# Editing a minibinder against dihydroflavonol 4-reductase

The target is dihydroflavonol 4-reductase.

Target sequence: MQWKKLEDGEKTYCVTGATGYIGSWLVSSLLQRGCTVHATFRNPEKVSHFLKVWPSRERLRLFRADLQEDGSFDEAIRGCDGVFHVSASMEFGVSSAIQDLDNHVKKQITDPAIGGALNVLKSCLKASATVKRVVFTSSISTLTAKDSSGKWVPVVEESCQTPVDQVLKTKASGWVYALSKLLSEEASFQFSKENGIDLISVITTTVGGPFLTPTVPSSLRVLISPLTGDPNFLPIFSSVNARMGSIALVHIEDICNAHVFLMEHVDAEGRYLCCARSCVASELTGILKKVYPSSVALRDEGVAKDLSAPSIISSKKIREIGFEFKHGVEDVINETVKSCVDCGFLPPL

Starting binder sequence: MKFSEMTKEEAEERRREILAVLEVIEFIEMKADEEGDNPFENNPLWEELHALKRQALALLAEDDPDYDELEALMARYDEVLKRLFA

Predicted complex (target, then binder):
């Protein structure tokens, strides 16, 4: 079945979270393709940097919008052909996390995440005369490598979604982020089904490579933490590895291309896991050592043990509808390290 | 009181509870990537929260952690967290 192809300069897209890692790269990519882009952001102080690095101002329109404010996305989404919902809410309150962790997470994190996603979709519904599709940025943190009986599965795919009650019961490492993504995604699909919105979800994996953000994204600081030994990020690296027995990687260019491909593919439906390849922690640290061999100590001890038969993280579904990843794991790591050296985060090679 | 003075079940459950609470920091870091903005990055309480997490993890890594010391750290962690979000 032949997929639909974007024609240059004929589409207008809204991108939420335009100052974030994926969002800023996606804005740049869409502008290079000749699209008109409505970029939304919560904090106007973060925008000025990107105006110096994005390729065109002529097809770019800027909108301040807040996920917690109903109707704040109406102007940005009006007249758009599609919406890339990349941003996430970070509203917080004063309740005690220790004394009532479930209530704290619900009220301060997951309820705002649900509300924010629904506020964007309500604006899409108001613009249903032009908005044809919404692409939601999800995460591999919503998936599990264990089946319903608790057995380790050999292949993780889109159907391996973790039940919400299991996340709340186990509270495994990364559970707060996973719960936030699970609940907002679930609510988004339910609302879209009830209101006739065409919603596609991109399940991102660990994204790496270059970045347009003025500082190194935290996800990249996690990825290179075996090089730096950073005690704030190295435990997160180990936790990511432990969830699947491997680390699934995708290049920033590929994940952004996947967003556009799924926006424009007439047969796209449901959720799509986007992973160039998974690699075991020892392989990833081996590539890191090869790319950055300097006297900065690489610490093998912060890396979780390799599993004897780690789960494969499958992107079969997106590949079967014609998507091709351009970058492998070595590109992701090489370009991450290079970008971190170039910006001064890592010492010169 | 030491963890070895608790039942195995009590010690393991408390360890899981503490680790679950410490995940709020990782959540904030990941969400900041999505927005390109960490609202706490210049707040000294944010650095204190990270330091308390590191201390709690270090104590949990000992062969026989001091339970009273860990609970004092976690009480301070919760106080700092409340102030940060106020």
């Amino acid at each position: 079945m032949q997929w639909k192809k974007l024609e240059d300069g004929e589409k207008t897209y809204c991108v939420t979270g335009a100052t974030g890692y994926i969002g800023s790269w996606l804005v740049s990519s869409l502008l290079q393709r000749g699209c008109t882009v409505h970029a939304t952001f919560r904090n106007p102080e973060k925008v000025s940097h990107f105006l110096k690095v994005w390729p065109s101002r002529e097809r770019l329109r800027l909108f301040r919008a807040d996920l917690q404010e109903d109707g704040s996305f109406d102007e940005a989404i009006r007249g758009c052909d599609g919406v890339f919902h990349v941003s996430a809410s970070m509203e917080f309150g004063v309740s005690s996390a220790i004394q009532d962790l479930d209530n704290h997470v619900k009220k301060q994190i997951t309820d705002p995440a649900i509300g924010g996603a629904l506020n964007v979709l309500k604006s899409c519904l108001k613009a249903s005369a032009t908005v044809k599709r919404v692409v939601f940025t999800s995460s591999i943190s919503t998936l599990t490598a264990k089946d319903s009986s608790g057995k380790w599965v050999p292949v993780v795919e889109e159907s391996c979604q973790t039940p919400v009650d299991q996340v709340l019961k186990t509270k495994a490492s990364g559970w707060v982020y996973a719960l936030s993504k699970l609940l907002s995604e679930e609510a988004s699909f339910q609302f879209s089904k009830e209101n006739g919105i065409d919603l596609i979800s991109v399940i991102t994996t660990t994204v790496g490579g270059p970045f347009l953000t003025p500082t190194v994204p935290s996800s990249l600081r996690v990825l290179i933490s075996p090089l730096t030994g950073d005690p704030n990020f190295l435990p997160i690296f180990s936790s990511v590895n432990a969830r699947m027995g491997s680390i699934a990687l995708v290049h920033i260019e590929d994940i952004c291309n996947a967003h556009v491909f799924l926006m424009e593919h007439v047969d796209a439906e449901g959720r799509y896991l986007c992973c160039a390849r998974s690699c075991v922690a020892s392989e990833l640290t081996g590539i890191l050592k090869k790319v950055y061999p300097s006297s900065v100590a690489l610490r093998d001890e912060g890396v979780a043990k390799d599993l004897s038969a780690p789960s494969i993280i499958s992107s079969k579904k997106i590949r079967e509808i014609g998507f091709e990843f351009k970058h492998g794991v070595e590109d992701v790591i090489n370009e991450t390290v290079k970008s971190c050296v170039d910006c001064g985060f890592l010492p010169p090679l | 009181m030491k963890f070895s003075e608790m039942t195995k079940e009590e010690a393991e459950e408390r360890r899981r509870e503490i680790l679950a609470v410490l995940e709020v920091i990782e959540f904030i870091e990941m969400k900041a990537d999505e927005e390109g903005d960490n609202p706490f990055e210049n707040n000294p309480l944010w650095e204190e929260l990270h330091a308390l997490k590191r201390q709690a993890l270090a104590l949990l890594a000992e062969d026989d952690p001091d339970y009273d010391e860990l609970e004092a750290l976690m009480a301070r962690y919760d106080e700092v967290l409340k102030r940060l979000f106020a």

Every complex described here is a computer model, and every binding outcome is a prediction drawn from those models rather than a measurement.

## Mutant 1: F27Y

F27Y, in the binder's first helix, is predicted to boost binding. Phenylalanine already rests against target residues I109, V176 and Y177. Tyrosine keeps those contacts, reaches M90 and S180, and hydrogen-bonds to the backbone of S89. The site seems to suit an aromatic ring with a polar tip. This mutant becomes the reference, the best design so far and the base for further edits.

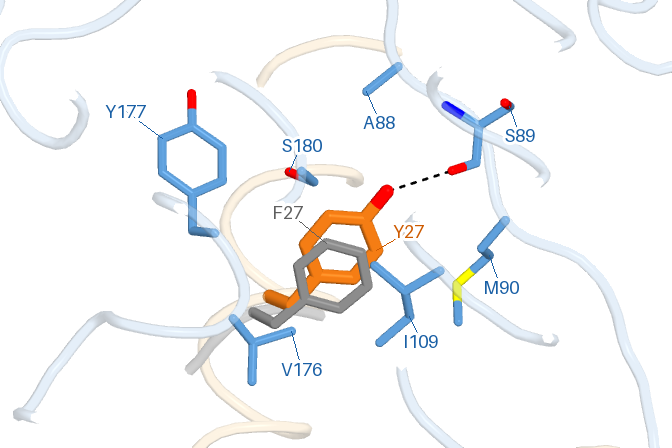
F27Y, with the old side chain in gray, the new one in orange, and target residues including S89, I109 and Y177 in blue. Each close-up shows one of several predicted models, with close polar atoms joined by dashes; the text follows the consensus of the predictions, so the two can differ.

## Mutant 2: E34F, A86S

Together, E34F and A86S are predicted to impair binding severely. In the first helix, E34 hydrogen-bonds to the target's Y177 and forms a salt bridge with its K181. Phenylalanine can do neither, and simply lies against S87 and K181. Binder position 86 hardly meets the target in either form, so the bulky ring in a partly polar site is the likelier cause. Both edits are dropped.

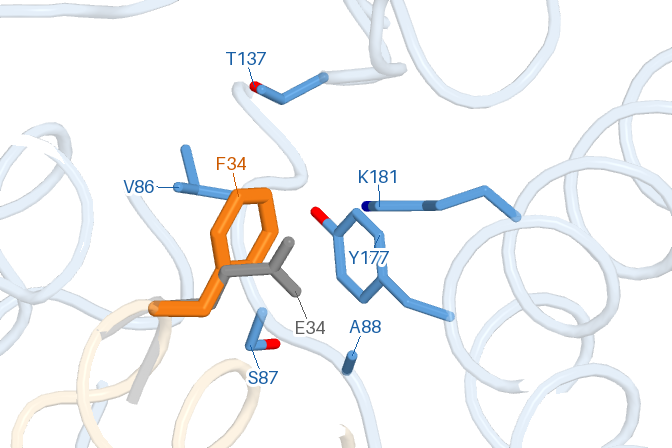
E34F near target residues S87, Y177 and K181.

## Mutant 3: E23D, Y27F, E29T, E35A

The combination of E23D, Y27F, E29T and E35A leaves predicted binding about the same. The shorter D23 hydrogen-bonds to the target backbone at G174, W175 and V176, where glutamate bonded only to G174. Meanwhile, F27, T29 and A35 give up hydrogen bonds to the target's S89, S218 and A88, respectively. Gains and losses may cancel, and the reference stays.

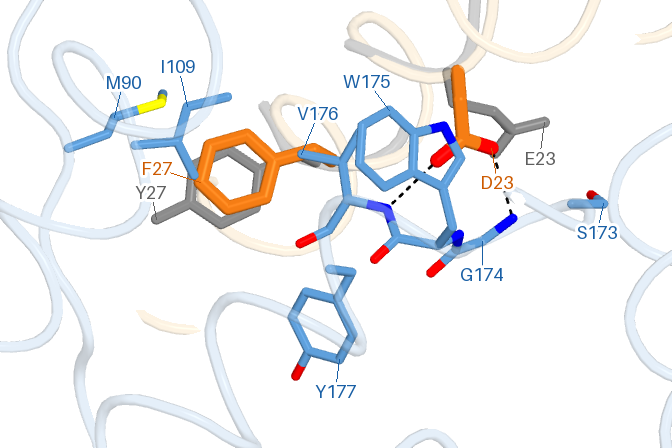
Y27F and E23D with target residues I109, G174, W175, V176 and Y177.

## Mutant 4: Y27D, E34K, D37E, H50M

A large drop in predicted binding follows Y27D, E34K, D37E and H50M. Aspartate at binder position 27 bonds to the backbone of the target's Y177 but cannot cover hydrophobic M90 and I109. K34 loses the salt bridge to the target's K181, and E37, in the following loop, loses the one to R42. M50 touches the target's N232 as histidine did. Any of these losses could contribute, and nothing is kept.

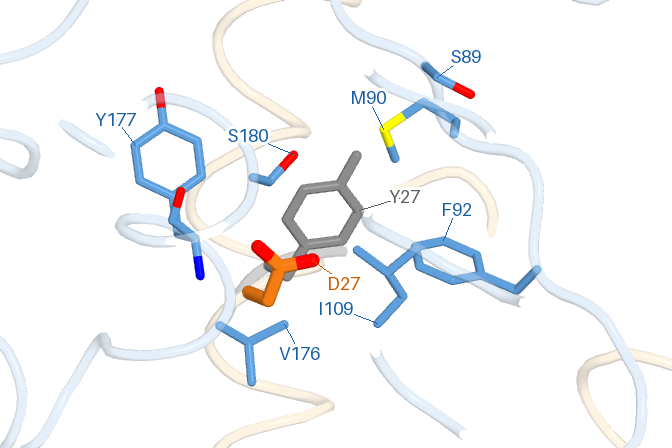
Y27D among target residues M90, I109, V176 and Y177.

## Mutant 5: Y27F, A86V

Pairing Y27F with A86V is predicted to diminish binding. Without its hydroxyl, the binder's ring again loses the target's S89, M90 and S180, while V86 only grazes the target's V94. This agrees with the first mutant in favoring tyrosine, which the reference retains.

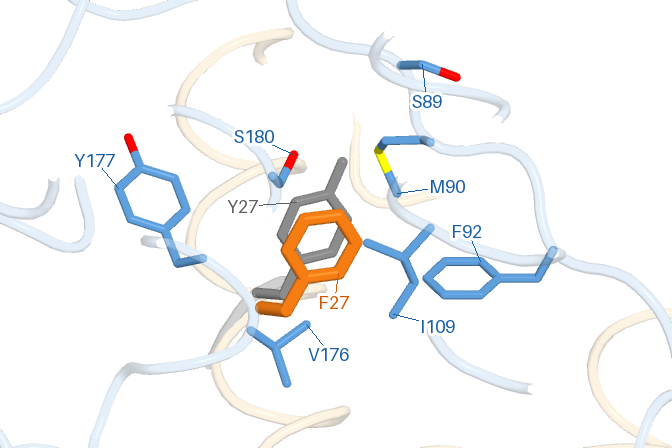
Y27F beside target residues S89, M90 and S180.

## Mutant 6: E23D, E26F, E35A, A75E

E23D, E26F, E35A and A75E are jointly predicted to improve binding. D23 again bonds to the target backbone from G174 to W175 and V176, where a helix begins. Helix starts expose backbone NH groups, natural partners for a carboxylate. One turn along the binder, F26 keeps glutamate's contact with the target's I236 and adds G174 and F233, a largely nonpolar patch suited to a ring.

A35 trades hydrogen bonds for contact with the target's M90, and E75, in the third helix, only brushes I98. The binder's Y27 picks up the target's F92 but loses its S89 bond, so that bond appears dispensable. No edit can take sole credit, and all four enter the new reference.

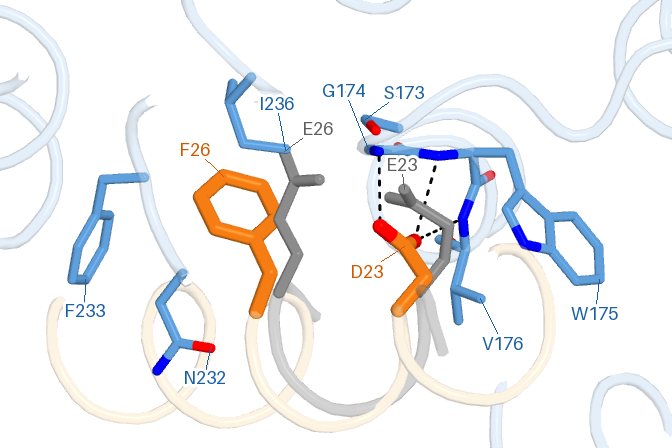
E23D and E26F with target residues G174, W175, V176, F233 and I236.

## Mutant 7: D33I, K82T

With D33I and K82T, predicted binding falls sharply. D33, late in the first helix, hydrogen-bonds to the target's S218 and makes a backbone-to-backbone bond with its Y21. Isoleucine touches S218 and S219 but forms none of these bonds. In the third helix, the shorter T82 largely withdraws from the target's V94 and S95. Losing the polar anchor probably matters more, and both edits are discarded.

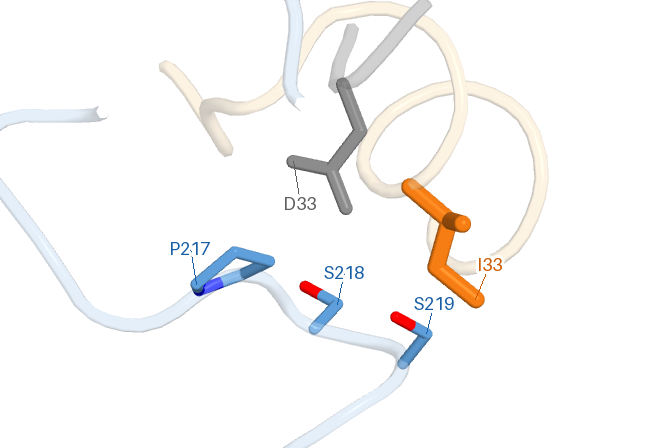
D33I beside target residues P217, S218 and S219.

## Mutant 8: I25M, A32S, L57S, D78E

The set I25M, A32S, L57S and D78E is predicted to impair binding. From the third helix, D78 hydrogen-bonds to the target's S96 and the backbone of A97 and I98. Glutamate has the same charge but scarcely meets that loop, which suggests that length matters. S32 and S57 also relinquish packing on the target's M90 and P231, while binder position 25 had little contact to lose. The reference is unchanged.

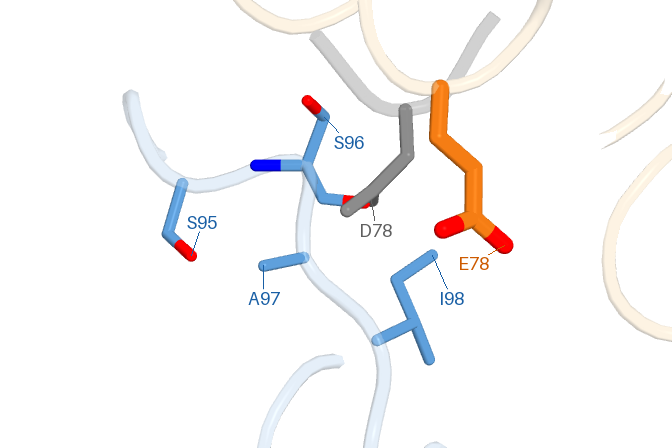
D78E next to target residues S96, A97 and I98.

## Mutant 9: D33I, P39A, F40Y, K53E

Combining D33I, P39A, F40Y and K53E is predicted to diminish binding greatly. I33 again lacks aspartate's hydrogen bonds. In the binder's loop, A39 leaves the target's M90, and Y40 moves there from F92. In the second helix, E53 loses lysine's bond to the target's N232. A second steep fall with D33I strengthens the case for aspartate without isolating it. None of these edits carries forward.

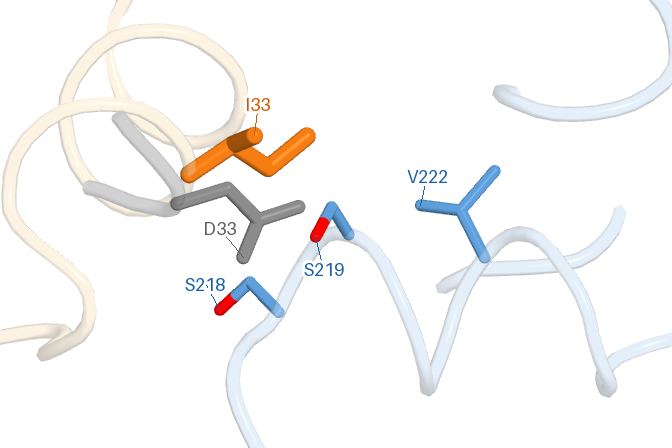
D33I near target residues S218, S219 and V222, with the old binder overlaid on the new pose.

## Mutant 10: A20Q, L57F

A20Q and L57F together are predicted to impair binding. In the first helix, A20 nestles against the target's K171 and W175. Glutamine keeps the backbone bond to W175 but no longer packs against it, perhaps because the spot favors a small residue. F57 adds the target's P235 to its contact with P231, yet the pair still falls short of the reference.

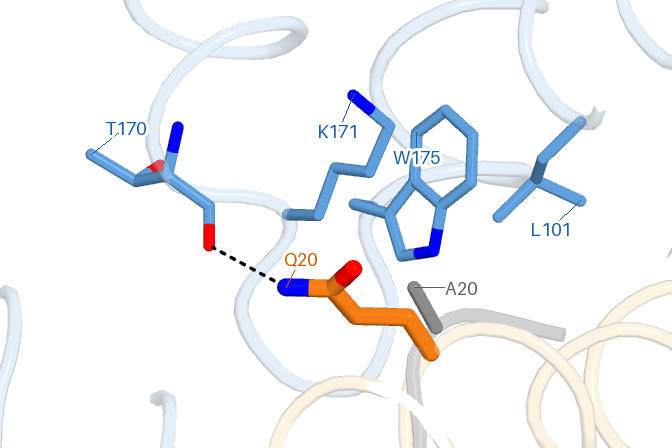
A20Q with target residues K171 and W175.

## Mutant 11: F40Y

On its own, F40Y makes no appreciable difference to predicted binding. Either ring at this binder loop position lies against the target's F92, and the hydroxyl finds no target partner. F40Y is therefore unlikely to explain mutant 9 by itself. The reference keeps phenylalanine.

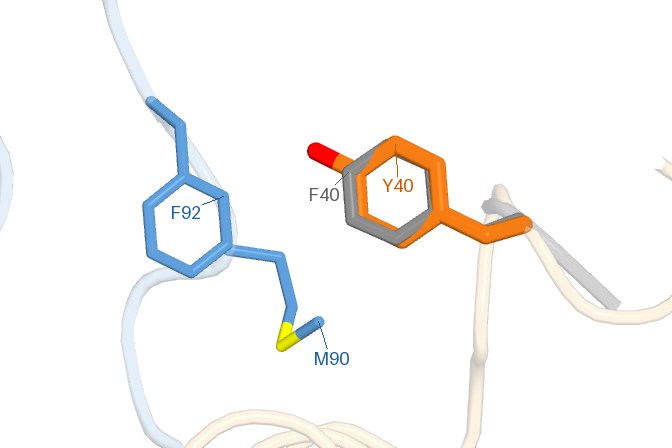
F40Y near target residues M90 and F92.

## Mutant 12: V24I, K31A

V24I and K31A, both in the first helix, are predicted to boost binding. I24 just reaches the target's A97, L101 and H104, where valine had no lasting contact. A31 gives up lysine's packing on the target's A88 and Y177 and its hydrogen bond to S180, while the binder's E34 and D37 gain packing on S87 and R42.

The contacts do not clearly explain the gain. In the starting design, K31 sat near the target's K181, so removing a like charge may help. This mutant becomes the reference.

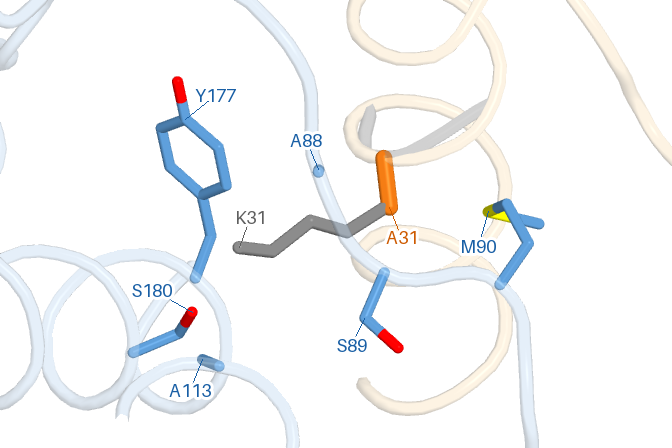
K31A among target residues A88, S89, M90, Y177 and S180.

## Mutant 13: A31S, E34R, D37E, K82R

Predicted binding holds roughly steady with A31S, E34R, D37E and K82R. R34 sacrifices the salt bridge and places a positive charge near the target's K181. It may compensate by hydrogen-bonding to Y177, T204 and the backbone of T137 and S138. E37 keeps the salt bridge to the target's R42, while S31 and R82 behave much like their predecessors. The reference stands.

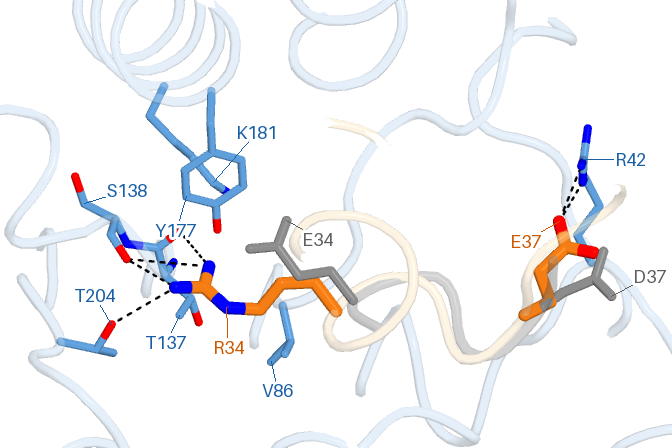
E34R and D37E with target residues R42, T137, S138, Y177, K181 and T204.

## Mutant 14: I28L, A35P, L57V, F85K

I28L, A35P, L57V and F85K are predicted to diminish binding as a group. L28 still touches the target's F92. P35 stays on M90 and gains a backbone bond to T19, though proline can strain a helix. The shorter V57 loses the target's P231. Near the binder's end, K85 gains a salt bridge to the target's E91 but loses phenylalanine's packing on G93 and H104. The new polar bonds apparently fail to offset the costs, and the edits are dropped.

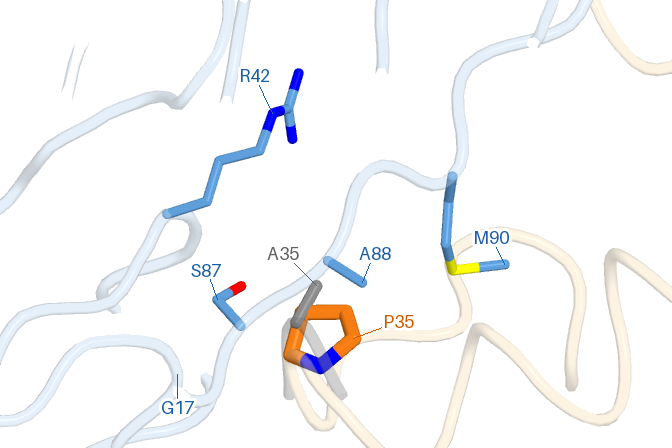
A35P near target residues S87, A88 and M90.

## Mutant 15: I25N, Y27W, D33Y, E34M

I25N, Y27W, D33Y and E34M are predicted to impair binding heavily. The binder shifts on the target. W27 leaves tyrosine's site for the target's S173, G174 and S239, possibly because it is too large. Y33 loses aspartate's hydrogen bonds, and M34 has no stable contact. N25 now bonds to the backbone of the target's V94, but the binder's A20 comes away from K171 and W175. With so much moving, no single cause stands out, and the reference remains.

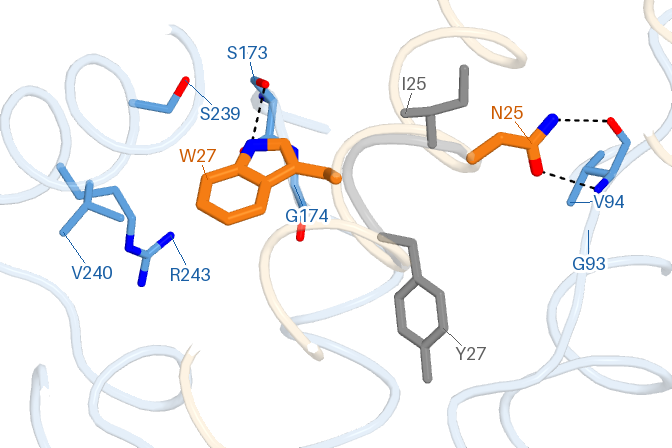
Y27W and I25N near target residues G93, V94, S173, G174 and S239, with the old binder overlaid on the new pose.

## Mutant 16: F26H, E34L

F26H with E34L has little net effect on predicted binding. H26 keeps the target's I236 but loses G174, V222 and F233. L34 forgoes glutamate's polar bonds and lies against the target's V86, S87, A88 and Y177. Packing may thus substitute for the K181 salt bridge. Neither edit is adopted.

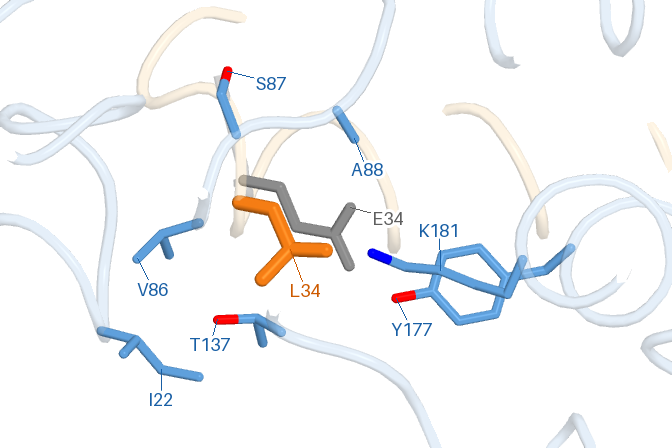
E34L among target residues V86, S87, A88, Y177 and K181.

## What the target wants

The best design is mutant 12, which carries E23D, V24I, E26F, F27Y, K31A, E35A and A75E and is predicted to bind far better than the start.

Final sequence: MKFSEMTKEEAEERRREILAVLDIIFYIEMAADEAGDNPFENNPLWEELHALKRQALALLAEDDPDYDELEALMERYDEVLKRLFA

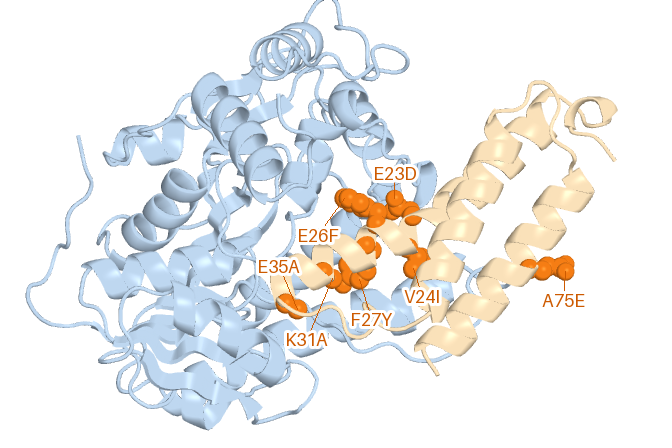
The final complex, with the target in pale blue, the binder in pale orange and the changed side chains as orange spheres.

The binder's first helix carries most of the interface. The predictions favor tyrosine at 27 against the target's I109, V176 and Y177, the only gain traced to a single edit. Evidence from combined edits favors aspartate at 23 for the target's G174 to V176 backbone, at 33 for S218, and at 78 for the S96 to I98 loop. It also favors small residues at binder positions 20 and 31, a ring at 26, and an acid at 37 facing the target's R42.

Binder position 34 is more flexible: glutamate is retained, and arginine and leucine are tolerated alongside other edits. Around the edges, the models favor keeping the binder's L57 on the target's P231, and its F40 and F85 on F92.

The predictions argue against bulky replacements for the binder's D33, a longer acid at 78, aspartate or tryptophan at 27, and phenylalanine, lysine or methionine at 34, though each was tested only with other edits.